# Mutating a minibinder against a ParE-like toxin

The target is a ParE-like toxin domain-containing protein from Pseudomonadota: MNHFAAPSFWEAYGKLSPAIQAKADTSFAKLRADPFYPSLHFKQVGRYWSARIDLNHRAVAIRDQDDFVWFWIGTHSEYDRLLK

The starting binder has 94 residues: SLSKTVKEMIKLMEAGQNGYSAKKQAKYFKEILPHFSPNFLKYIEKNAKKNPEFKKKAKKYYKIIYKEVKKEAKTKEDKKVLKYLKEIIKILES

This is the structural model for those sequences.
């Protein structure tokens, strides 16, 4: 199981506050160690995969076999608009 | 020193230049492009102006992706993807 972050992810990540960036770093460290870690809520949502950063932030990936490409991160409200 | 986001983008672009990762990145670029921020080109331009290493690595990376997409470009959507890649490359060559 491999995780990659596309340039679009890093552009979106760069817009986040340092505090949320730190939470994102922690969440991805947990994901790499245990993808079933409960607080991650790592799951398929439509054709995408989602992970929870905190109450108000989500990250989104596409899946190809066992590879995940993270292409976006942001607020839950932006996430809802992205998935519509 | 470089921000974390710029360092991580340089690492990705170096990996993409090693062949198989570039082909995967081209496949995924086409899929994720509709979700790019409207400010993505401006973000690329800003970092290219500030960081010569980013500019050099990004130029090589996006030219490789352009070549991979062009090999199999057939649809109207593929042509839009190539046009966007040309805009990125133009910024990186300026």
């Amino acid at each position: 199981m491999n995780h990659f972050a596309a340039p679009s992810f890093w552009e979106a990540y760069g817009k986040l506050s340092p505090a949320i960036q730190a939470k994102a770093d922690t969440s991805f460290a947990k994901l790499r160690a245990d993808p079933f870690y409960p607080s991650l809520h790592f799951k398929q949502v439509g054709r995408y995969w989602s992970a929870r950063i905190d109450l108000n932030h989500r990250a989104v990936a596409i899946r190809d076999q066992d590879d995940f490409v993270w292409f976006w991160i942001g607020t839950h409200s932006e996430y809802d608009r992205l998935l519509k | 020193s470089l921000s974390k986001t710029v360092k991580e983008m340089i690492k990705l672009m170096e990996a993409g230049q090693n062949g198989y990762s570039a082909k995967k990145q081209a496949k995924y670029f086409k899929e994720i492009l509709p979700h790019f921020s409207p400010n993505f080109l401006k973000y690329i331009e800003k970092n290219a102006k500030k960081n010569p290493e980013f500019k050099k690595k990004a130029k090589k990376y996006y030219k490789i992706i352009y070549k991979e997409v062009k090999k199999e470009a057939k649809t109207k959507e593929d042509k839009k993807v190539l046009k966007y890649l040309k805009e990125i490359i133009k910024i990186l060559e300026s």

The site combines a helical face of the target, including Pro7, Trp10 and Glu11, with strands carrying hydrophobic Ile62, Val69 and Phe71 and acidic Asp64 and Asp67. The binder meets it with its first three helices. All structures and binding changes here are computer predictions, with nothing measured in the lab. Each mutant is made from the running best and compared with it, and every mutated residue is the binder's.

## Lys27Arg

Q: Lys27, in helix 2, forms a salt bridge with target Asp64. Can arginine take its place?

A: Predicted binding is far weaker, with no reliable placement of the binder, so the starting design stays. Arginine keeps the charge, which suggests that shape matters too, but there are no dependable contacts to show how.

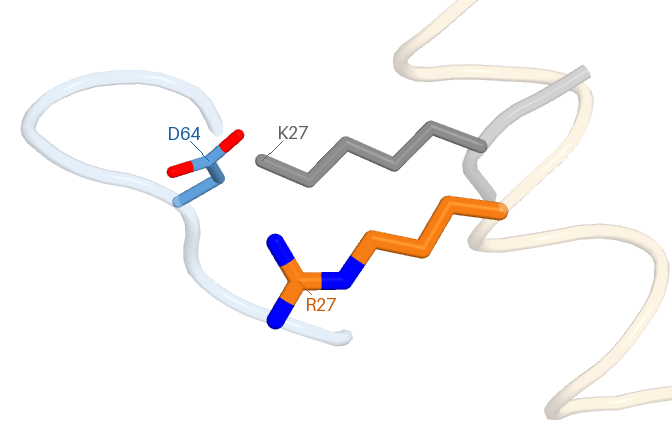
Lys27Arg beside target Asp64, with the old side chain gray, the new one orange and target residues blue. Only one of the repeated predictions is pictured each time, with dashes for its possible hydrogen bonds; only those that persist from model to model count as bonds in the text.

## Glu8Gly/Tyr28Ile/Glu31Trp/Tyr43Phe

Q: Glu8 lies against target Trp10, and Tyr43 against target Glu11. Tyr28 and Glu31 both touch target Ile62, with Tyr28 also contacting Val69 and hydrogen-bonding to Asp64. What happens when all four change?

A: Predicted binding is stronger, and this becomes the running best. On the target, Ile28 covers Ile62 and Val69 without the hydrogen bond, Trp31 spans Arg47, Tyr48 and Ile62, and Phe43 meets Trp10 and Glu11. Gly8 makes little contact. More nonpolar side chains may suit these hydrophobic patches, though no single mutation can take the credit.

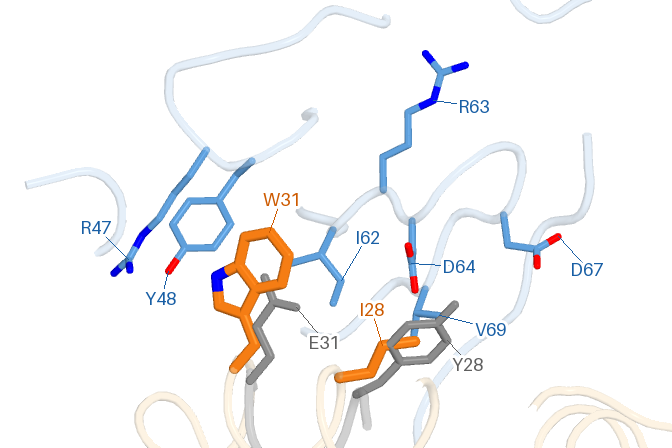
Tyr28Ile and Glu31Trp with target Arg47, Tyr48, Ile62, Asp64 and Val69.

## Leu12Tyr

Q: Leu12, in helix 1, rests on target Phe4 and Ala6. How does tyrosine fare?

A: It makes predicted binding far stronger and is carried forward. Tyr12 extends across target Phe4, Ala5, Ala6, Pro7 and Val69. The broad ring probably fills space that leucine leaves open over these nonpolar residues, outweighing Trp31's lost contacts with target Arg47 and Tyr48.

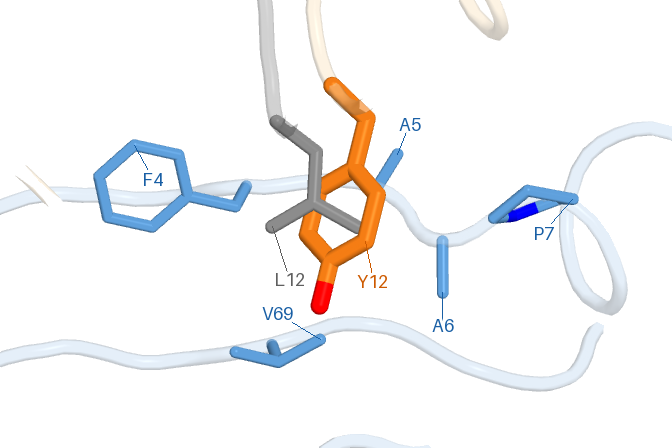
Leu12Tyr with target Phe4, Ala5, Ala6, Pro7 and Val69.

## Ala15Val/Ile32Leu/Ser37Glu/Phe40Arg

Q: Ala15 touches target Phe4, and Ile32 target Ile62 and Phe71. Ser37 hydrogen-bonds to target Glu11 and Lys15, while Phe40 covers target Pro7, Ser8 and Glu11. What do these replacements do together?

A: The mutant is dropped, as predicted binding is far weaker. Leu32 keeps its partners, but Val15 and Glu37 make no lasting contact and Arg40 only grazes the target. Lost packing and hydrogen bonds may both contribute, and Glu37 could be repelled by target Glu11.

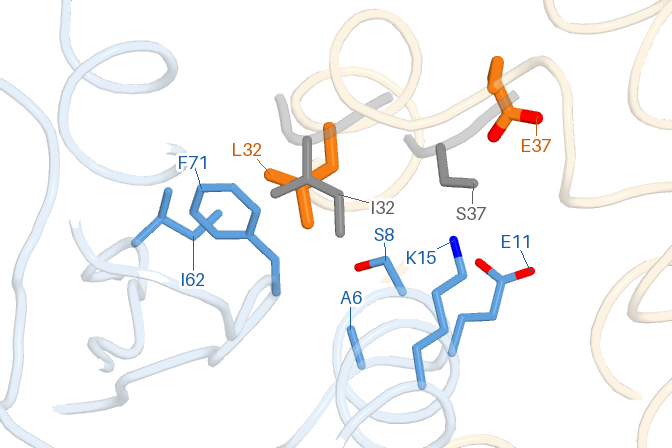
Ile32Leu and Ser37Glu with target Glu11, Lys15, Ile62 and Phe71.

## Ala15Gln

Q: Ala15 sits in helix 1 against target Phe4. What about a longer, polar side chain?

A: Predicted binding is about the same, and alanine stays. Gln15 still touches target Phe4, so the position seems to have room without rewarding the added length.

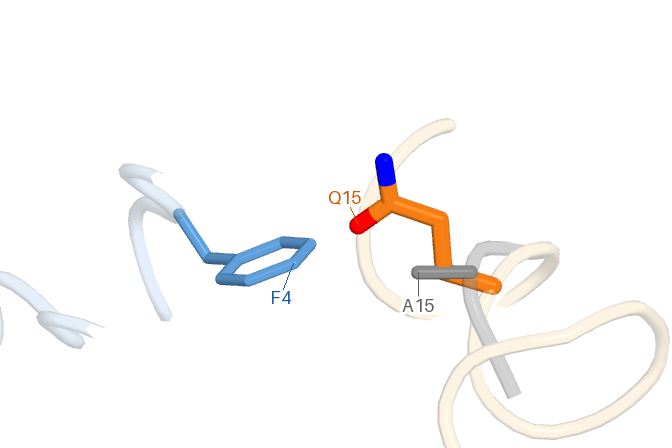
Ala15Gln beside target Phe4.

## Met9Tyr

Q: Met9, also in helix 1, lies against target Pro7 and Trp10. How does an aromatic ring do here?

A: Far weaker binding is predicted, so methionine stays. Tyr9 touches the same residues, but binder Lys4 loses target Trp10. A rigid ring may fit poorly where flexible methionine can adapt.

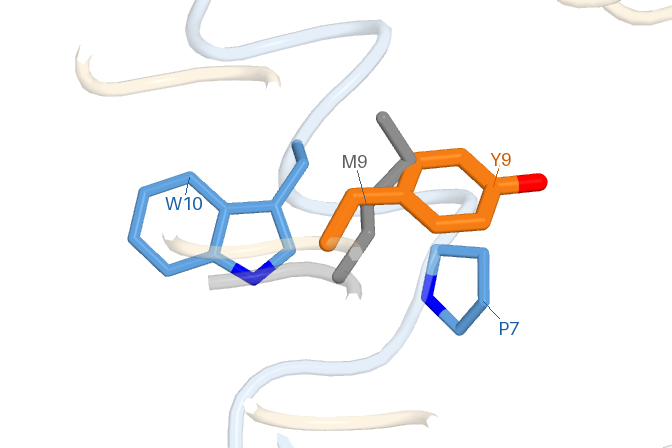
Tyr9 replacing Met9 beside target Pro7 and Trp10.

## Ile32Met

Q: Ile32, in helix 2, presses on target Ile62 and Phe71. What does unbranched methionine do?

A: Predicted binding becomes far weaker, and the mutation is discarded. Met32 adds target Ala6 and Val69, while binder Lys4 loses target Tyr13 and binder Phe40 loses target Glu11. Isoleucine's compact shape may seat the binder better, even with less reach.

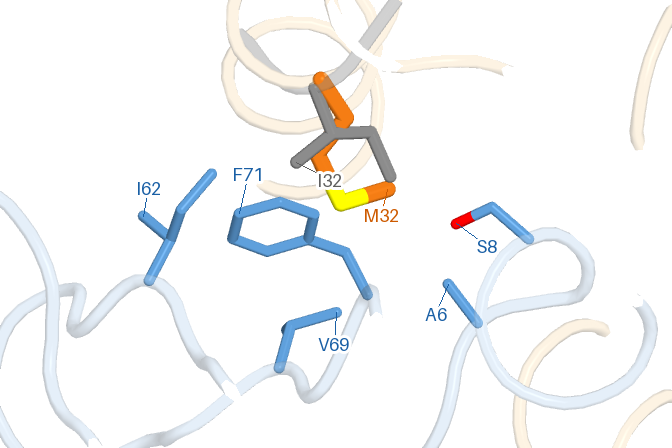
Ile32Met with target Ala6, Ile62, Val69 and Phe71.

## Asn39Ile

Q: Asn39, in helix 3, only brushes target Glu11 and Lys15. What if it becomes isoleucine?

A: The result is far weaker predicted binding, so asparagine remains. Ile39 settles against target Glu11, and binder Ser37 loses its hydrogen bonds to target Glu11 and Lys15. A hydrophobic group probably disturbs this polar patch.

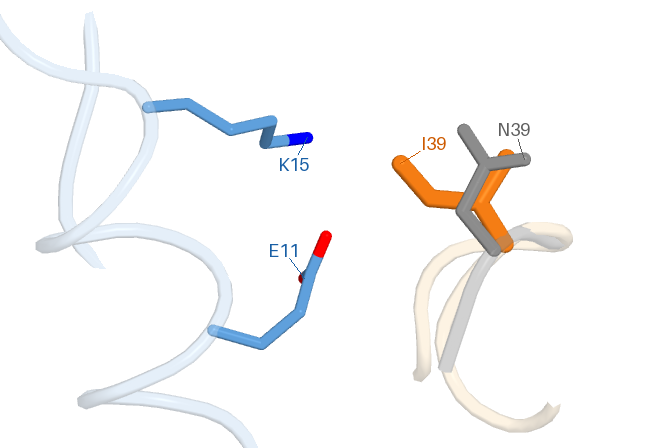
Asn39Ile near target Glu11 and Lys15.

## Lys24Pro

Q: In the running best, Lys24 lightly touches target Asp64, Gln65 and Asp67. How does proline compare?

A: Predicted binding is weaker, and lysine stays. Pro24 just grazes target Asp64. It removes a positive charge near an acidic patch and may also distort helix 2.

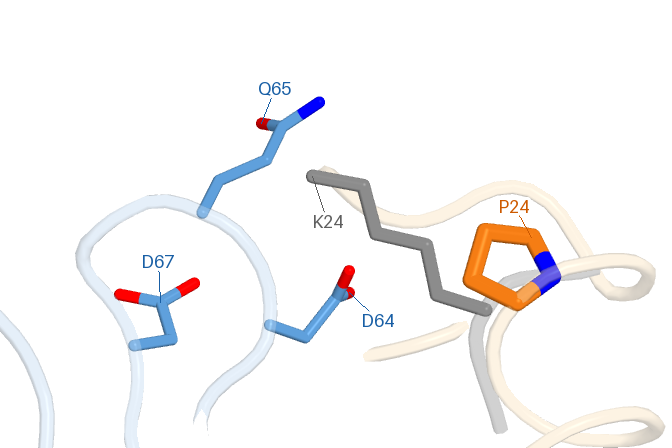
Lys24Pro near target Asp64, Gln65 and Asp67.

## Thr5Asn

Q: Thr5, early in helix 1, leans on target Trp10. What does asparagine change?

A: Binding is predicted to be weaker, so threonine is kept. Asn5 touches target Trp10 and Tyr13, but binder Lys4 loses packing against target Tyr13 and Asp25, and binder Tyr20 loses target Phe4. The polar amide may suit this aromatic surface less well than threonine's methyl group.

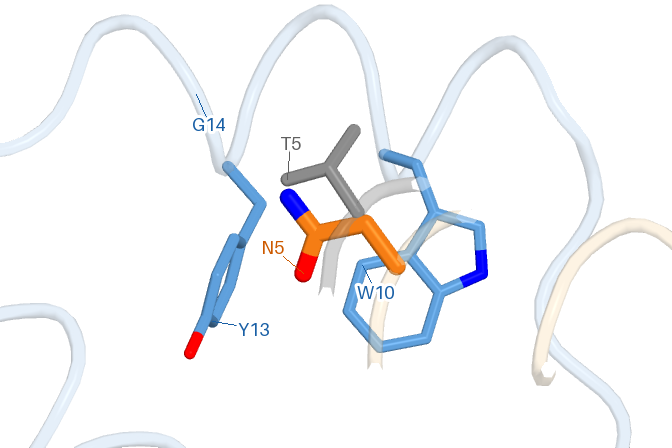
Thr5Asn with target Trp10, Tyr13 and Gly14.

## Gly16Val

Q: Gly16, in helix 1, makes no lasting contact with the target. Does valine there make a difference?

A: Predicted binding is stronger, giving a new running best. Val16 also stays clear of the target, but binder Tyr20 gains a hydrogen bond to target Asp67, and binder Lys24 a salt bridge to target Asp64. Binder Ser37 loses its bond to target Lys15. The benefit seems indirect, perhaps because replacing flexible glycine steadies the following loop.

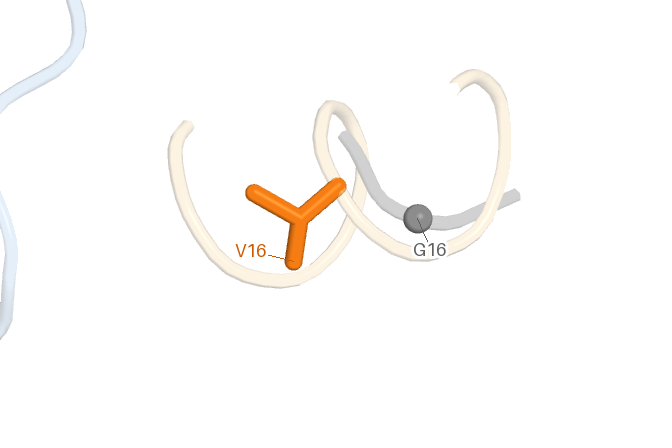
Gly16Val, with no target residue close enough to be drawn.

## Met13Leu

Q: Met13, in helix 1, just reaches target Pro7. What happens with leucine?

A: Predicted binding hardly changes, and methionine stays. Leu13 has no regular contact with the target, suggesting that the original touch contributes little.

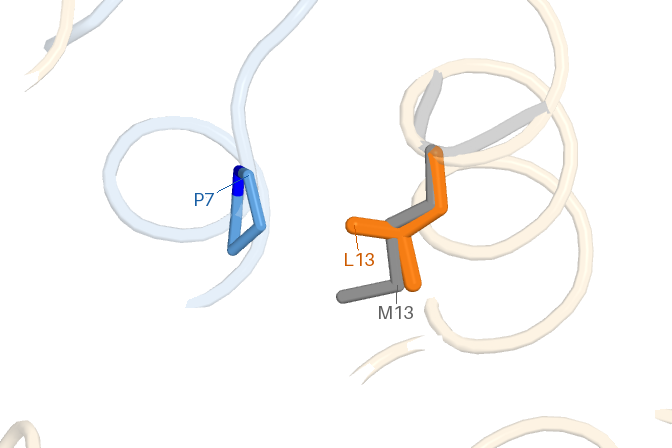
Met13Leu near target Pro7.

## Phe36His

Q: Phe36, in a loop, rests against target Ser8. How does histidine compare?

A: The two give similar predicted binding, so the running best stands. His36 keeps the contact, and a small polar partner like serine plausibly accepts either ring.

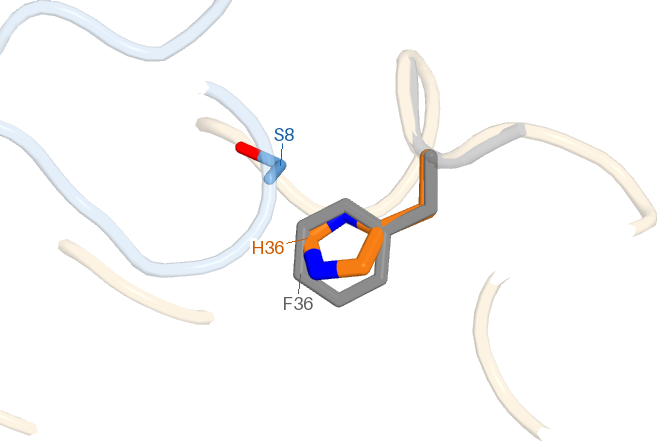
Phe36His beside target Ser8.

## Phe40Leu

Q: Phe40, in helix 3, covers target Pro7, Ser8 and Glu11. What does the smaller leucine do?

A: Predicted binding is essentially unchanged, and phenylalanine remains. Leu40 keeps target Ser8 and Glu11 but loses Pro7. Moderate hydrophobic bulk appears to be enough.

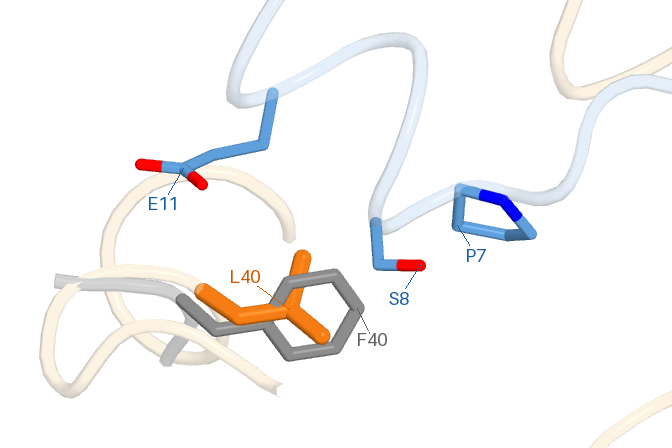
Phe40Leu with target Pro7, Ser8 and Glu11.

## Tyr12Arg/Lys24Asp/Lys27Glu/Phe43Tyr

Q: Tyr12 spans target Phe4 through Pro7 and Val69, both lysines form salt bridges with target Asp64, and Phe43 touches target Trp10 and Glu11. What follows from changing them together?

A: Predicted binding is far weaker, no dependable bound arrangement emerges, and the mutant is dropped. Acids facing target Asp64 would probably be repelled, and arginine would put a charge on a nonpolar patch, but these effects cannot be separated.

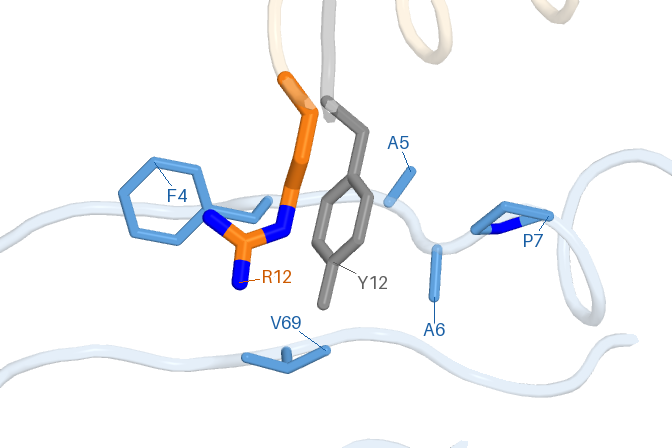
Tyr12Arg overlaid on the earlier design's pose, with target Phe4, Ala5, Ala6, Pro7 and Val69.

## Tyr12Ser/Phe36His/Ser37Leu/Tyr62Phe

Q: Tyr12 covers the target patch around Ala6, Phe36 touches target Ser8, Ser37 hydrogen-bonds to target Glu11, and Tyr62, in helix 4, skims target Pro7. How does this combination fare?

A: Far weaker predicted binding rules it out, and the binder shifts position. Ser12 hydrogen-bonds to target Trp10 and the backbone of target Ala5, but loses Phe4 and Val69. His36 grazes target Trp72, while Leu37 and Phe62 make no lasting contact. Since Phe36His alone is neutral, losing the Tyr12 ring or the Ser37 bond is a likelier cause.

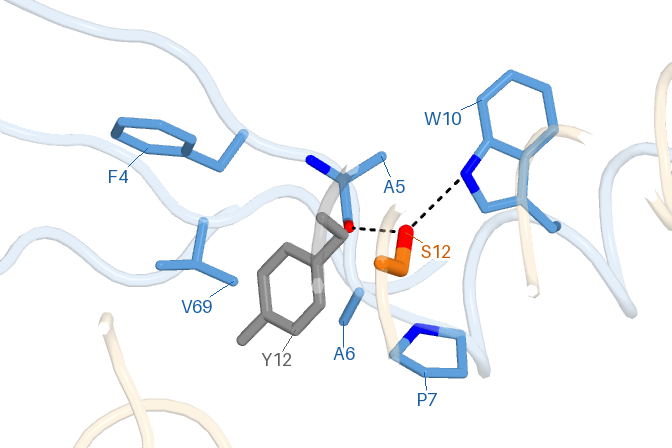
Tyr12Ser with target Phe4, Ala5, Ala6, Pro7, Trp10 and Val69.

## Tyr12His/Ala15Glu/Tyr20Leu/Phe36Leu

Q: Tyr12, Ala15 and the loop residue Tyr20 all touch target Phe4. Tyr20 also hydrogen-bonds to target Asp67, and Phe36 meets target Ser8. What does this set do?

A: Predicted binding is weaker, and the running best holds. His12 contacts only target Ala5, hydrogen-bonding to its backbone. Glu15 and Leu20 keep their partners, though the bond to target Asp67 is gone, and Leu36 makes only faint contact. Reduced coverage at position 12 may be part of the cost.

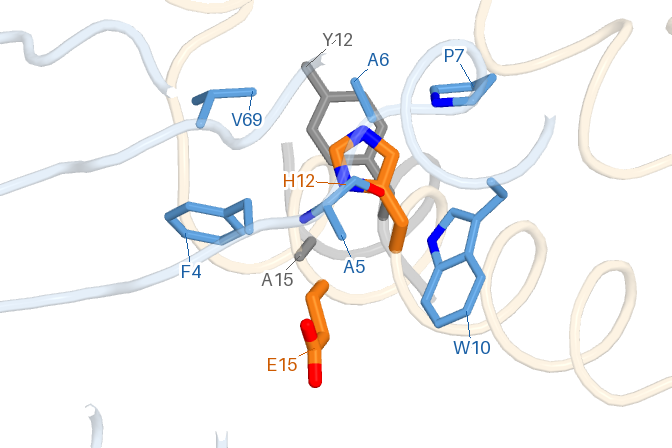
Tyr12His and Ala15Glu with target Phe4, Ala5, Ala6, Pro7 and Val69.

## Ile32Phe

Q: Ile32 sits against target Ile62 and Phe71. What happens with phenylalanine?

A: Binding is predicted to be far weaker, so isoleucine stays. Phe32 touches target Ala6, Val69 and Phe71 but loses Ile62. Binder Lys27 loses its salt bridge with target Asp64, and binder His35 its packing on target Tyr48. The ring probably nudges helix 2 out of place.

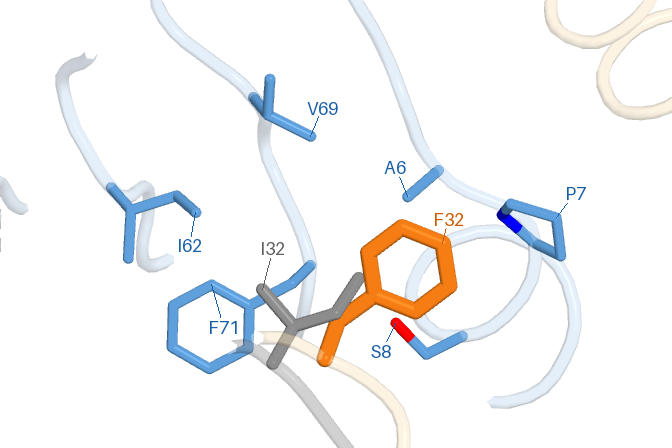
Ile32Phe with target Ala6, Ile62, Val69 and Phe71.

## The final design and what the target favors

The best design carries Glu8Gly/Leu12Tyr/Gly16Val/Tyr28Ile/Glu31Trp/Tyr43Phe. Its interface is confidently modelled, and its predicted binding is far stronger than at the start.

Final sequence: SLSKTVKGMIKYMEAVQNGYSAKKQAKIFKWILPHFSPNFLKFIEKNAKKNPEFKKKAKKYYKIIYKEVKKEAKTKEDKKVLKYLKEIIKILES

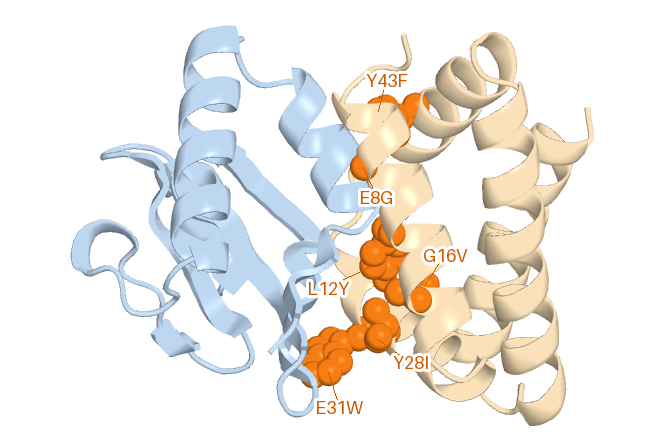
The final complex, target pale blue and binder pale orange, with side chains that differ from the start as orange spheres.

The predictions favor hydrophobic side chains of the right shape. Tyrosine at binder position 12 covers target Phe4 through Pro7 and Val69. Binder Ile28, Trp31 and Ile32 gather around target Ile62, and position 32 prefers isoleucine to methionine or phenylalanine. Against target Trp10, binder Thr5 and flexible Met9 are favored.

Around this core, the predictions favor binder Lys24 and Lys27 facing target Asp64, with hydrogen bonds from binder Tyr20 to target Asp67 and binder Ser37 to target Glu11. Valine at binder position 16 helps without touching the target, while positions 13, 15, 36 and 40 tolerate some change.

On these predictions, the binder should avoid tyrosine at position 9, proline at 24, arginine at 27 and isoleucine at 39. Acids facing target Asp64 and small or charged residues at binder position 12 also look unfavorable, though they appear only in combinations.